Client: The target is a DUF4157 domain-containing protein from Gammaproteobacteria: MLEQIENWIDSTNLKYSSQKVSCDKFSNEFDGFYPTEFLKNAYYVVVDQIPKPDFVGLREMGLGDFVDMDAAGITYKNTYYILPHVATNLRVHFHELVHVAQ

The starting minibinder is: DSKYVATSNVSFKTKDGRTKKLELNIKYDDSWILEAYDENDKEISVEEFLEEYAEQFGISPEEAYRIIKLLYGNLSYDPDNQ

In silico complex, binder last:
Amino acid sequence: MLEQIENWIDSTNLKYSSQKVSCDKFSNEFDGFYPTEFLKNAYYVVVDQIPKPDFVGLREMGLGDFVDMDAAGITYKNTYYILPHVATNLRVHFHELVHVAQ
Amino acid sequence: DSKYVATSNVSFKTKDGRTKKLELNIKYDDSWILEAYDENDKEISVEEFLEEYAEQFGISPEEAYRIIKLLYGNLSYDPDNQ
């Protein structure tokens, strides 16, 4: 199961690679909090629906609530995915970059 | 009680029909409080839940926790949501 989820994450980041936006644009706003080199290698995508894995195995393992629950964003490695209504909120970007840095 | 931005459950039914659940109460700062319950809604340890869950699905308790953390640990929520 872990391998399936990790492979899905990598495939999802590839799927959106032409749509991603570099977080370098936040260099001034986040000066003193995130290094410029880190921001250059972090990305976001504005999506209408948060991409989640939805394997039959997840629901069979009692993880259906994860699949069905609402979220404003999700972070997969160096790329985060956010809904349009939070995409202009600098606090959301700051928060997602914590996930990227972990 | 602290205000949670999300609540979710990991639940399964044992072979003899008993439902067990792990309740995840998630705060805006991504901290979470885990509470586990047996079929009678009596609190059990998270460790006990993970051992039973892992046995049911043929994985280790460590792998079970890693799956749960991988899925839930990367979610984020609208800070202005009521």

Consultant: All structures and binding effects here are computed estimates, untested by experiment.

Client: Round 1 is p.Ser8Asn/p.Ser11Pro/p.Leu70His/p.Ser76Asp. Binder Ser8 touches target Met69, Ser11 bonds to Gly62's backbone, Leu70 meets Ile5, and Ser76 hydrogen-bonds to Glu96.

Consultant: It is predicted to bind far worse. Binder Pro11, lacking an amide hydrogen, loses the backbone bond, and Asn8 lets go. His70 and Asp76 find new hydrogen bonds, but target Glu96 probably repels Asp76.

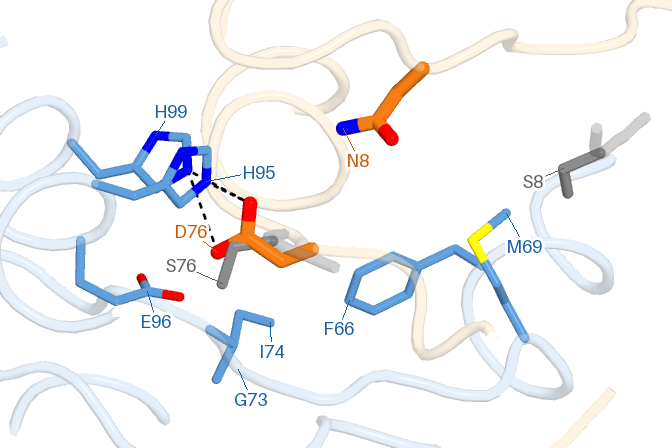
p.Ser76Asp/p.Ser8Asn near target Glu96 and Met69, with old side chains gray, new ones orange and target residues blue. In every panel, a dashed line is a polar contact in that particular model; only those that persist from model to model count as bonds in the text.

Client: Round 2 is p.Val10Leu/p.Ser11Gly/p.Tyr53Gln/p.Ile67Arg. The old residues contact target Leu63, Gly62, Met61 and Met1/Leu2, respectively.

Consultant: This is predicted to impair binding greatly. No reliable pose emerges, so I can only suspect that polar replacements suit these greasy surfaces poorly.

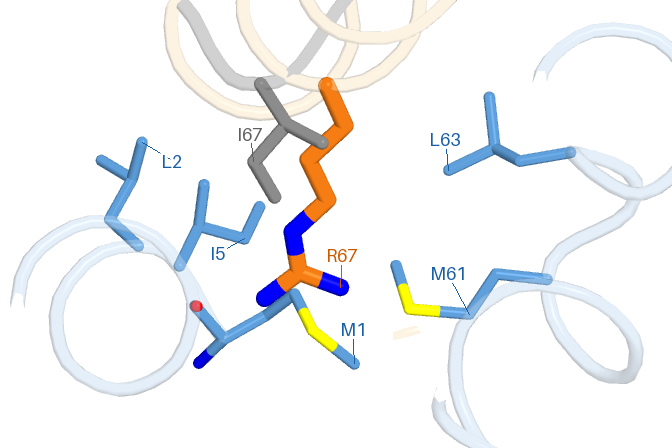
p.Ile67Arg, overlaid on the parent's pose, near target Met1 and Leu2.

Client: Round 3 tries p.Phe57Leu/p.Ile67Lys/p.Leu75Lys/p.Tyr77Trp. These positions cover target Met61, Leu2, Phe66 and Met69.

Consultant: The variant is predicted to bind much worse. Its placement is uncertain, but burying lysines against hydrophobic residues would plausibly be costly.

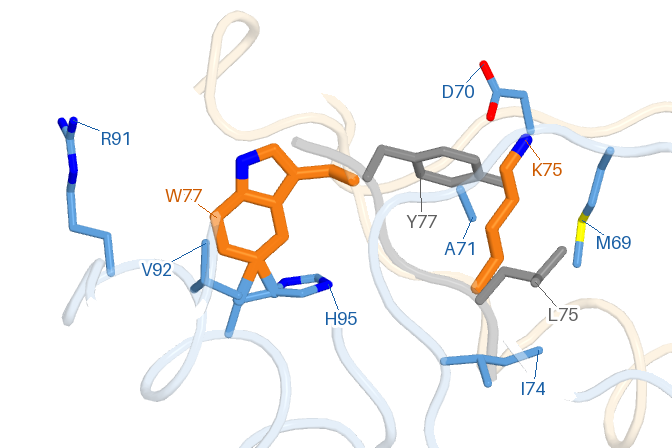
p.Leu75Lys/p.Tyr77Trp near target Met69, Ala71 and Ile74.

Client: And round 4, p.Asp30Leu/p.Phe57Met/p.Arg66Tyr/p.Ile67Glu? Asp30 hydrogen-bonds to target His95 and His99, Phe57 covers Glu60 and Met61, and the others touch Leu2.

Consultant: It is predicted to impair binding severely. Binder Leu30 loses those bonds and Met57 leaves target Glu60. Glu67 bonds to Leu2's backbone, but its charge probably sits badly beside Ile5.

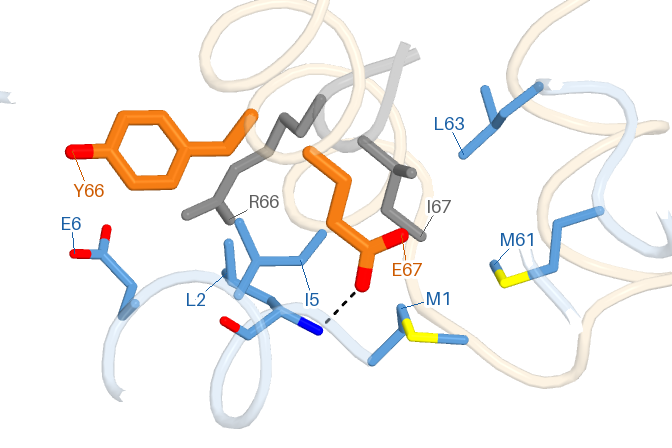
p.Ile67Glu/p.Arg66Tyr near target Leu2 and Ile5.

Client: Round 5 is p.Phe57Glu/p.Ile59Trp/p.Tyr72Trp/p.Leu75Asn. Phe57 rests on target Met61, which Ile59 grazes; Tyr72 and Leu75 share Phe66 and Met69.

Consultant: This one is predicted to bind far worse. Both tryptophans find packing, but binder Asn75 abandons target Phe66 and Ile74, and Glu57 puts charge against Met61. Lost hydrophobic coverage seems likely to matter.

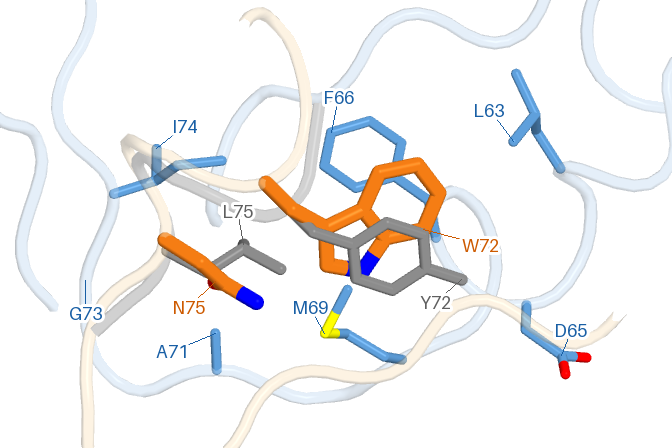
p.Leu75Asn/p.Tyr72Trp near target Phe66, Met69 and Ile74.

Client: Round 6 brings p.Asp30Thr/p.Tyr72His/p.Pro79Ser/p.Asp80Tyr. Asp30 bonds to the target histidines, Tyr72 covers Phe66 and Met69, Pro79 meets Val92, and Asp80 salt-bridges Arg91.

Consultant: These are predicted to impair binding. Binder Ser79 and Tyr80 make no lasting contact, possibly loosening the tail, while His72 loses target Met69.

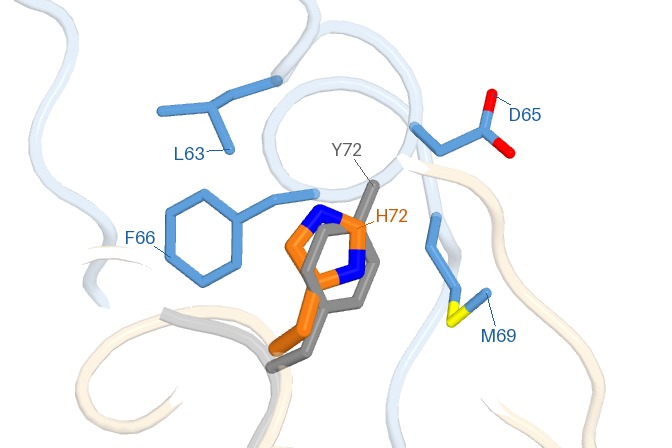
p.Tyr72His near target Asp65, Phe66 and Met69.

Client: What about round 7, p.Ser8Ile/p.Tyr28Glu/p.Gln56Glu/p.Tyr77Phe? Ser8 and Tyr77 touch target Met69, Tyr28 skims His95, and Gln56 has no partner.

Consultant: It is predicted to bind worse. Binder Ile8 and Phe77 keep their contacts, but Ser11's backbone bond to target Gly62 disappears. The cause is unclear.

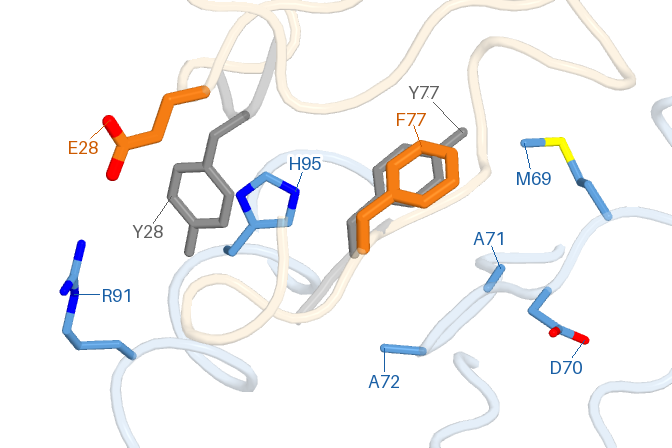
p.Tyr77Phe/p.Tyr28Glu near target Met69, Ala71 and His95.

Client: Round 8 is p.Leu71Glu/p.Tyr72Phe/p.Pro79Asp/p.Asp80Tyr. The first pair contacts target Phe66, the second Arg91.

Consultant: The set is predicted to impair binding strongly. Binder Tyr80 reaches target Glu96, but Asp79 detaches, and Glu71 lies against Ile5 and Phe66, where a carboxylate would probably be starved of water.

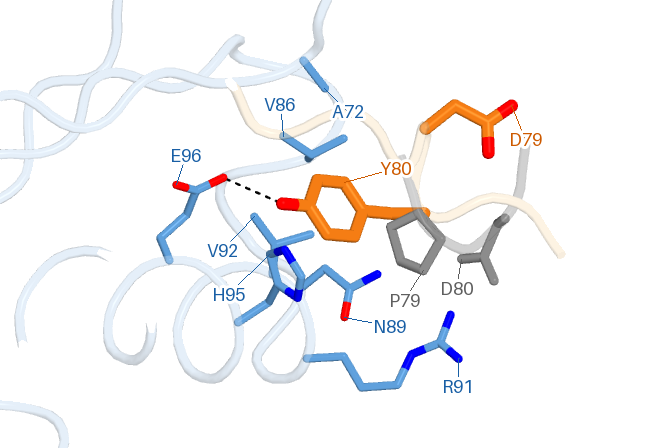
p.Asp80Tyr/p.Pro79Asp near target Arg91, Val92 and Glu96.

Client: Round 9 tests p.Asp30His/p.Tyr53Arg/p.Asp78Glu/p.Pro79Ala. The originals engage target His99, Met61, His85 and Val92, respectively.

Consultant: It is predicted to bind much worse. Binder Arg53 still holds target Met61, but His30 and Glu78 lose their hydrogen bonds and Ala79 its packing. The tail may depend on aspartate's shorter reach and proline's rigidity.

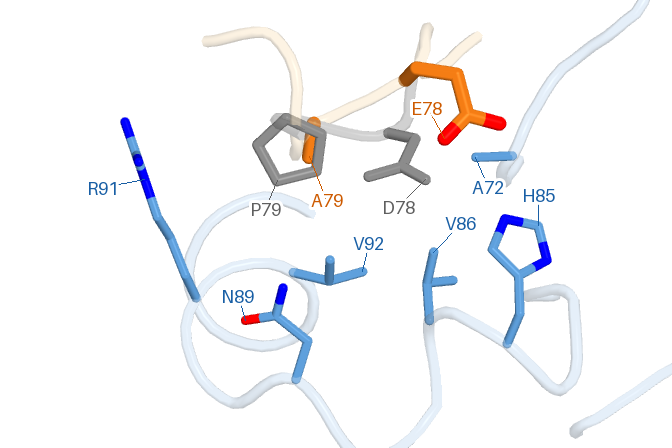
p.Asp78Glu/p.Pro79Ala near target His85 and Val92.

Client: Round 10 is p.Tyr28Lys/p.Ile44Met/p.Arg66Glu/p.Tyr72Phe. Tyr28 skims target His95, Ile44 has no partner, Arg66 touches Leu2, and Tyr72 hydrogen-bonds to Phe66's backbone.

Consultant: This is predicted to bind about as well, and the starting design remains the parent. Binder Glu66 still touches target Leu2, and Phe72 covers Asp65, Phe66 and Met69, suggesting the tyrosine hydroxyl is dispensable.

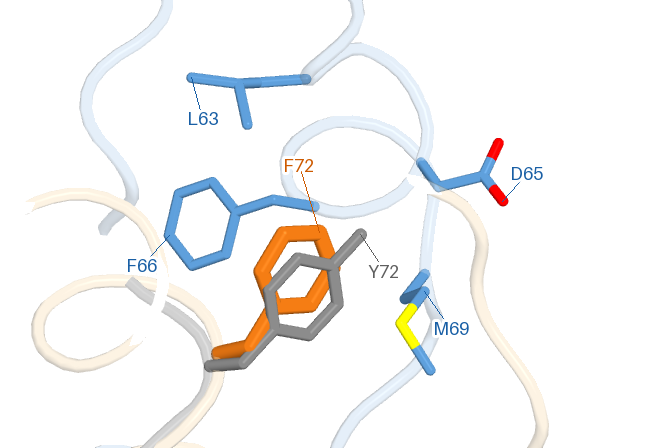
p.Tyr72Phe near target Asp65, Phe66 and Met69.

Client: Round 11 combines p.Ser8Gly/p.Asp30Gly/p.Leu70Ile/p.Tyr72Phe. These positions meet target Met69, His95/His99, Ile5 and Phe66.

Consultant: It is predicted to bind better and becomes the parent. Binder Ile70 reaches target Ile9, Ile67 gains Ile5, and Phe72 keeps its ring packing. Better hydrophobic fit may outweigh Asp30's lost bonds, though no single mutation can be credited.

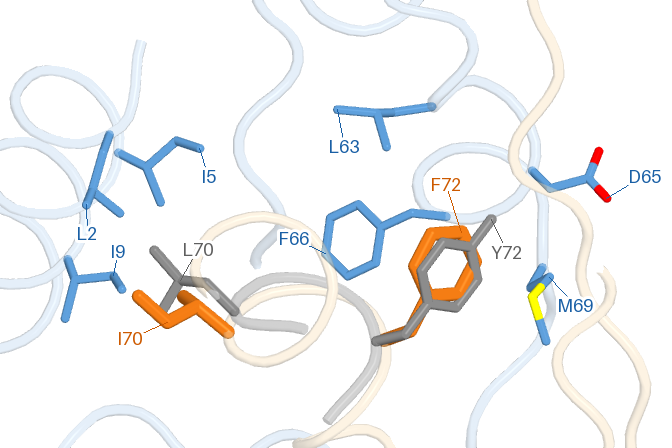
p.Tyr72Phe/p.Leu70Ile near target Phe66, Ile5 and Ile9.

Client: Round 12 adds p.Ser11Ile/p.Ile59Met/p.Tyr77Phe/p.Asp80Pro. Ser11 bonds to target Gly62's backbone, Ile59 grazes Met61, Tyr77 touches Ala71, and Asp80 bonds to Asn89.

Consultant: Together they are predicted to improve binding, and all carry forward. Binder Ile11 keeps the backbone bond, Met59 settles on target Met61, and Phe77 spans Met69, Asp70 and Ala71. That packing plausibly compensates for losing Asn89.

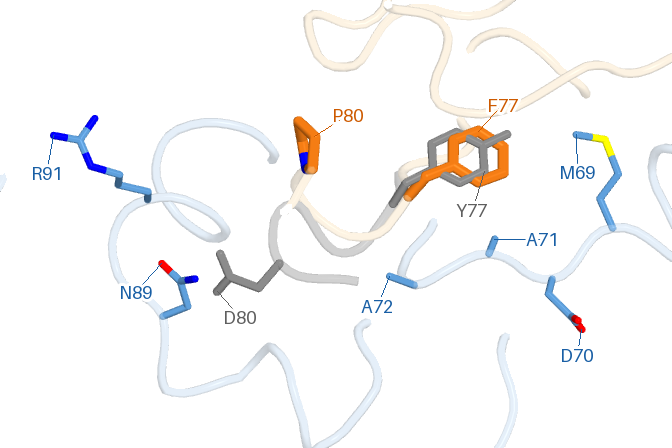
p.Tyr77Phe/p.Asp80Pro near target Met69, Ala71 and Asn89.

Client: Round 13 is p.Tyr28Arg/p.Ile70Leu/p.Phe72Tyr/p.Phe77Tyr. Tyr28 skims target His95, Ile70 meets Ile5, Glu6 and Ile9, and both phenylalanines touch Met69.

Consultant: It is predicted to bind worse. Binder Tyr72 regains its hydrogen bond, but Leu70 loses target Glu6 and Tyr77 loses Asp70. The parent's residues may fit more closely as a group.

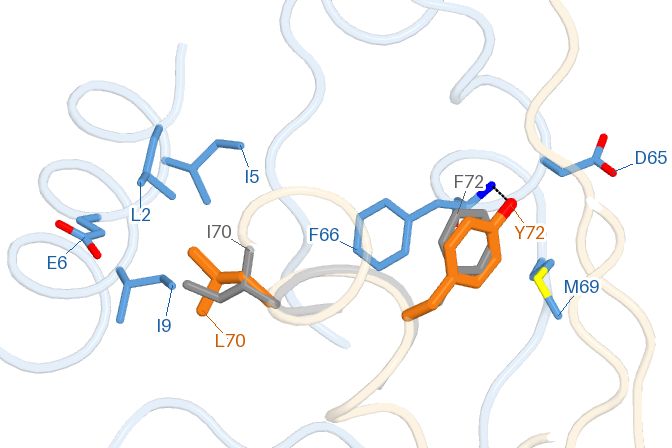
p.Phe72Tyr/p.Ile70Leu near target Phe66, Glu6 and Ile9.

Client: In round 14, p.Asp1Ser/p.Lys21Arg/p.Ile33Glu/p.Glu47Ser changes residues with no lasting target contact.

Consultant: This is predicted to improve binding, giving a new parent. The replacements make no lasting contact either, so the interface doesn't explain it.

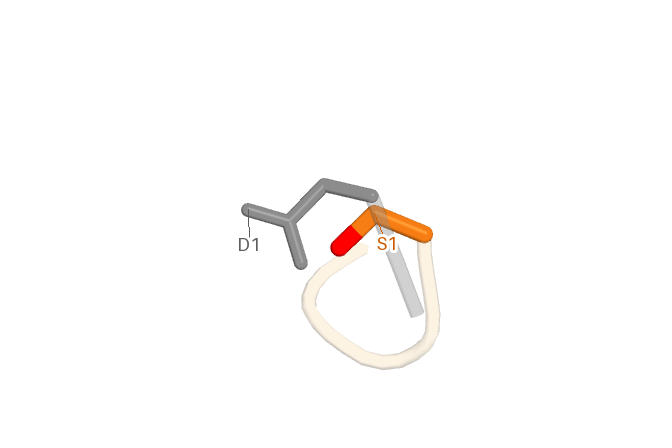
p.Asp1Ser, with no target residue close enough to draw.

Client: Round 15 is p.Ala6Tyr/p.Asn74Tyr/p.Ser76Asp/p.Asp78Tyr. Ala6 grazes target Met69; the others hydrogen-bond to Thr75, Glu96 and His85.

Consultant: The variant is predicted to bind far worse. The tyrosines add packing, but the bond to target His85 goes, and binder Asp76 again faces Glu96. Charge repulsion is a recurring suspect.

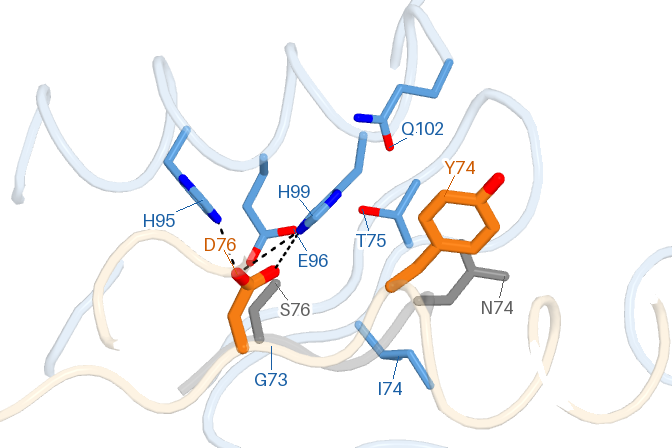
p.Ser76Asp/p.Asn74Tyr near target Glu96, Thr75 and His99.

Client: Round 16 tries p.Val10Ile/p.Leu71Tyr/p.Leu75Val/p.Pro79Lys. Val10 meets target Leu63, both leucines Phe66, and Pro79 Val92.

Consultant: These are predicted to impair binding greatly. Binder Tyr71 extends to target Pro53 and Leu58, yet Lys79 detaches and Ile11's backbone bond disappears. The larger ring may displace neighboring contacts.

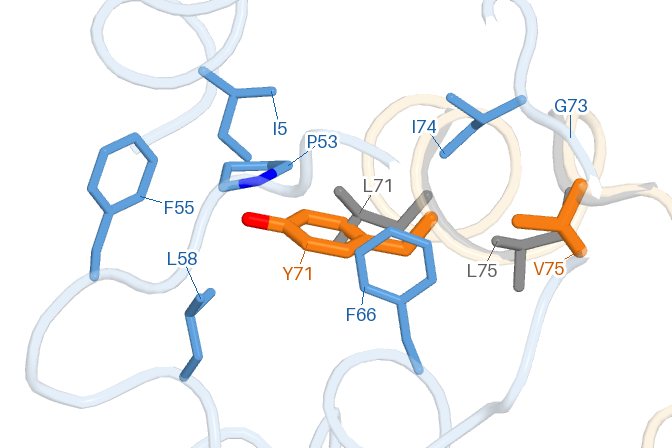
p.Leu71Tyr/p.Leu75Val near target Pro53, Leu58 and Phe66.

Client: And round 17, p.Thr7Ile/p.Asn9Asp/p.Leu71Phe/p.Asn74Arg? Thr7 grazes target Met69, Asn9's backbone bonds to Asp65, Leu71 meets Ile5 and Phe66, and Asn74 holds Thr75.

Consultant: It is predicted to bind much worse. Binder Asp9 brings like charge to target Asp65, and Arg74 keeps only its backbone pairing with Thr75. Phe71 reaches further while Ile70 loses Ile9, again suggesting crowding.

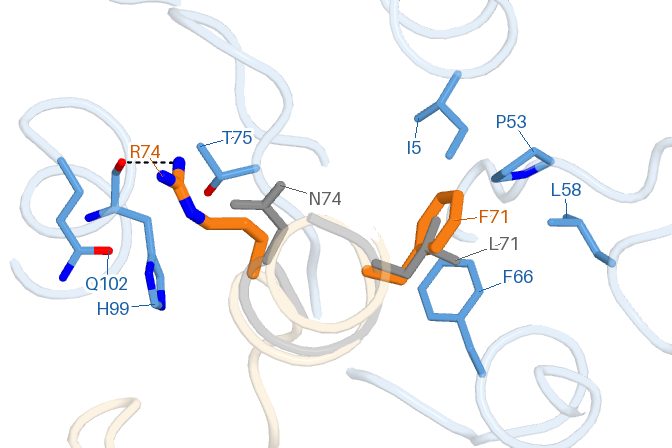
p.Leu71Phe/p.Asn74Arg near target Phe66, Thr75 and His99.

Client: Round 18 is p.Ile67Gln/p.Ile70His/p.Asn74Ser/p.Leu75Phe. Both isoleucines touch target Ile5, Asn74 holds Thr75, and Leu75 meets Phe66 and Ile74.

Consultant: This is predicted to impair binding severely. Binder Phe75 gains contacts, but Gln67 and His70 both leave target Ile5, and Ser74 keeps only its backbone pairing. Uncovering that hydrophobic helix face probably hurts.

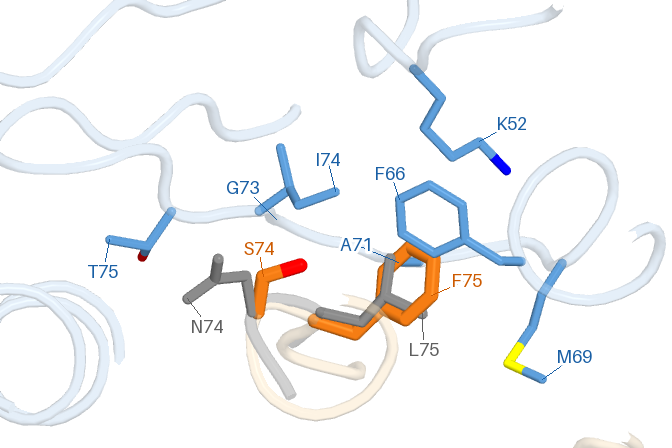
p.Leu75Phe/p.Asn74Ser near target Phe66, Ile74 and Thr75.

Client: Which design is best overall?

Consultant: Round 14's, which also carries the mutations of rounds 11 and 12. It is predicted to bind far better than the start, with a confidently modeled interface: SSKYVATGNVIFKTKDGRTKRLELNIKYDGSWELEAYDENDKEISVSEFLEEYAEQFGMSPEEAYRIIKILFGNLSFDPPNQ

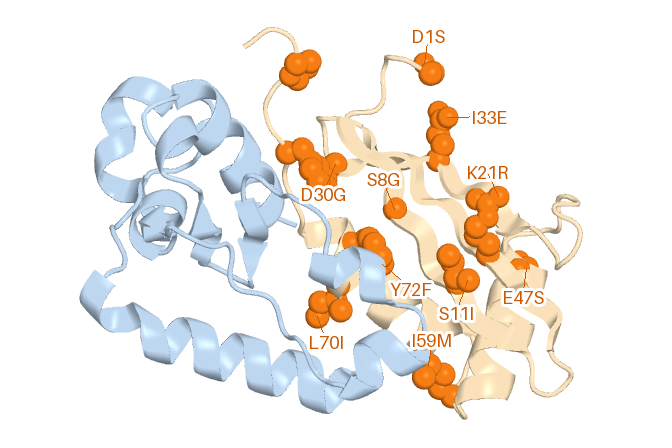
The final complex, target pale blue and binder pale orange, with changed side chains as orange spheres.

Client: What does this target want from a binder?

Consultant: The predictions favor aliphatic side chains at binder positions 67, 70 and 71 against target Ile5, and Leu75 against Phe66 and Ile74. They favor phenylalanines at 72 and 77 around target Met69, with binder Tyr53 and Phe57 on Met61 and Val10 on Leu63.

Backbone bonds from binder positions 9, 11, 74 and 76 anchor this packing. Short polar residues suit the far end: binder Asn74 for target Thr75, Ser76 for Glu96 and Asp78 for His85, followed by Pro79 on Val92.

They disfavor polar or charged residues at binder positions 67, 70, 71 and 75, aromatic rings at 71, proline at 11, replacing Pro79, and acids facing target Asp65 or Glu96. Because mutations came in groups, each preference is an inference.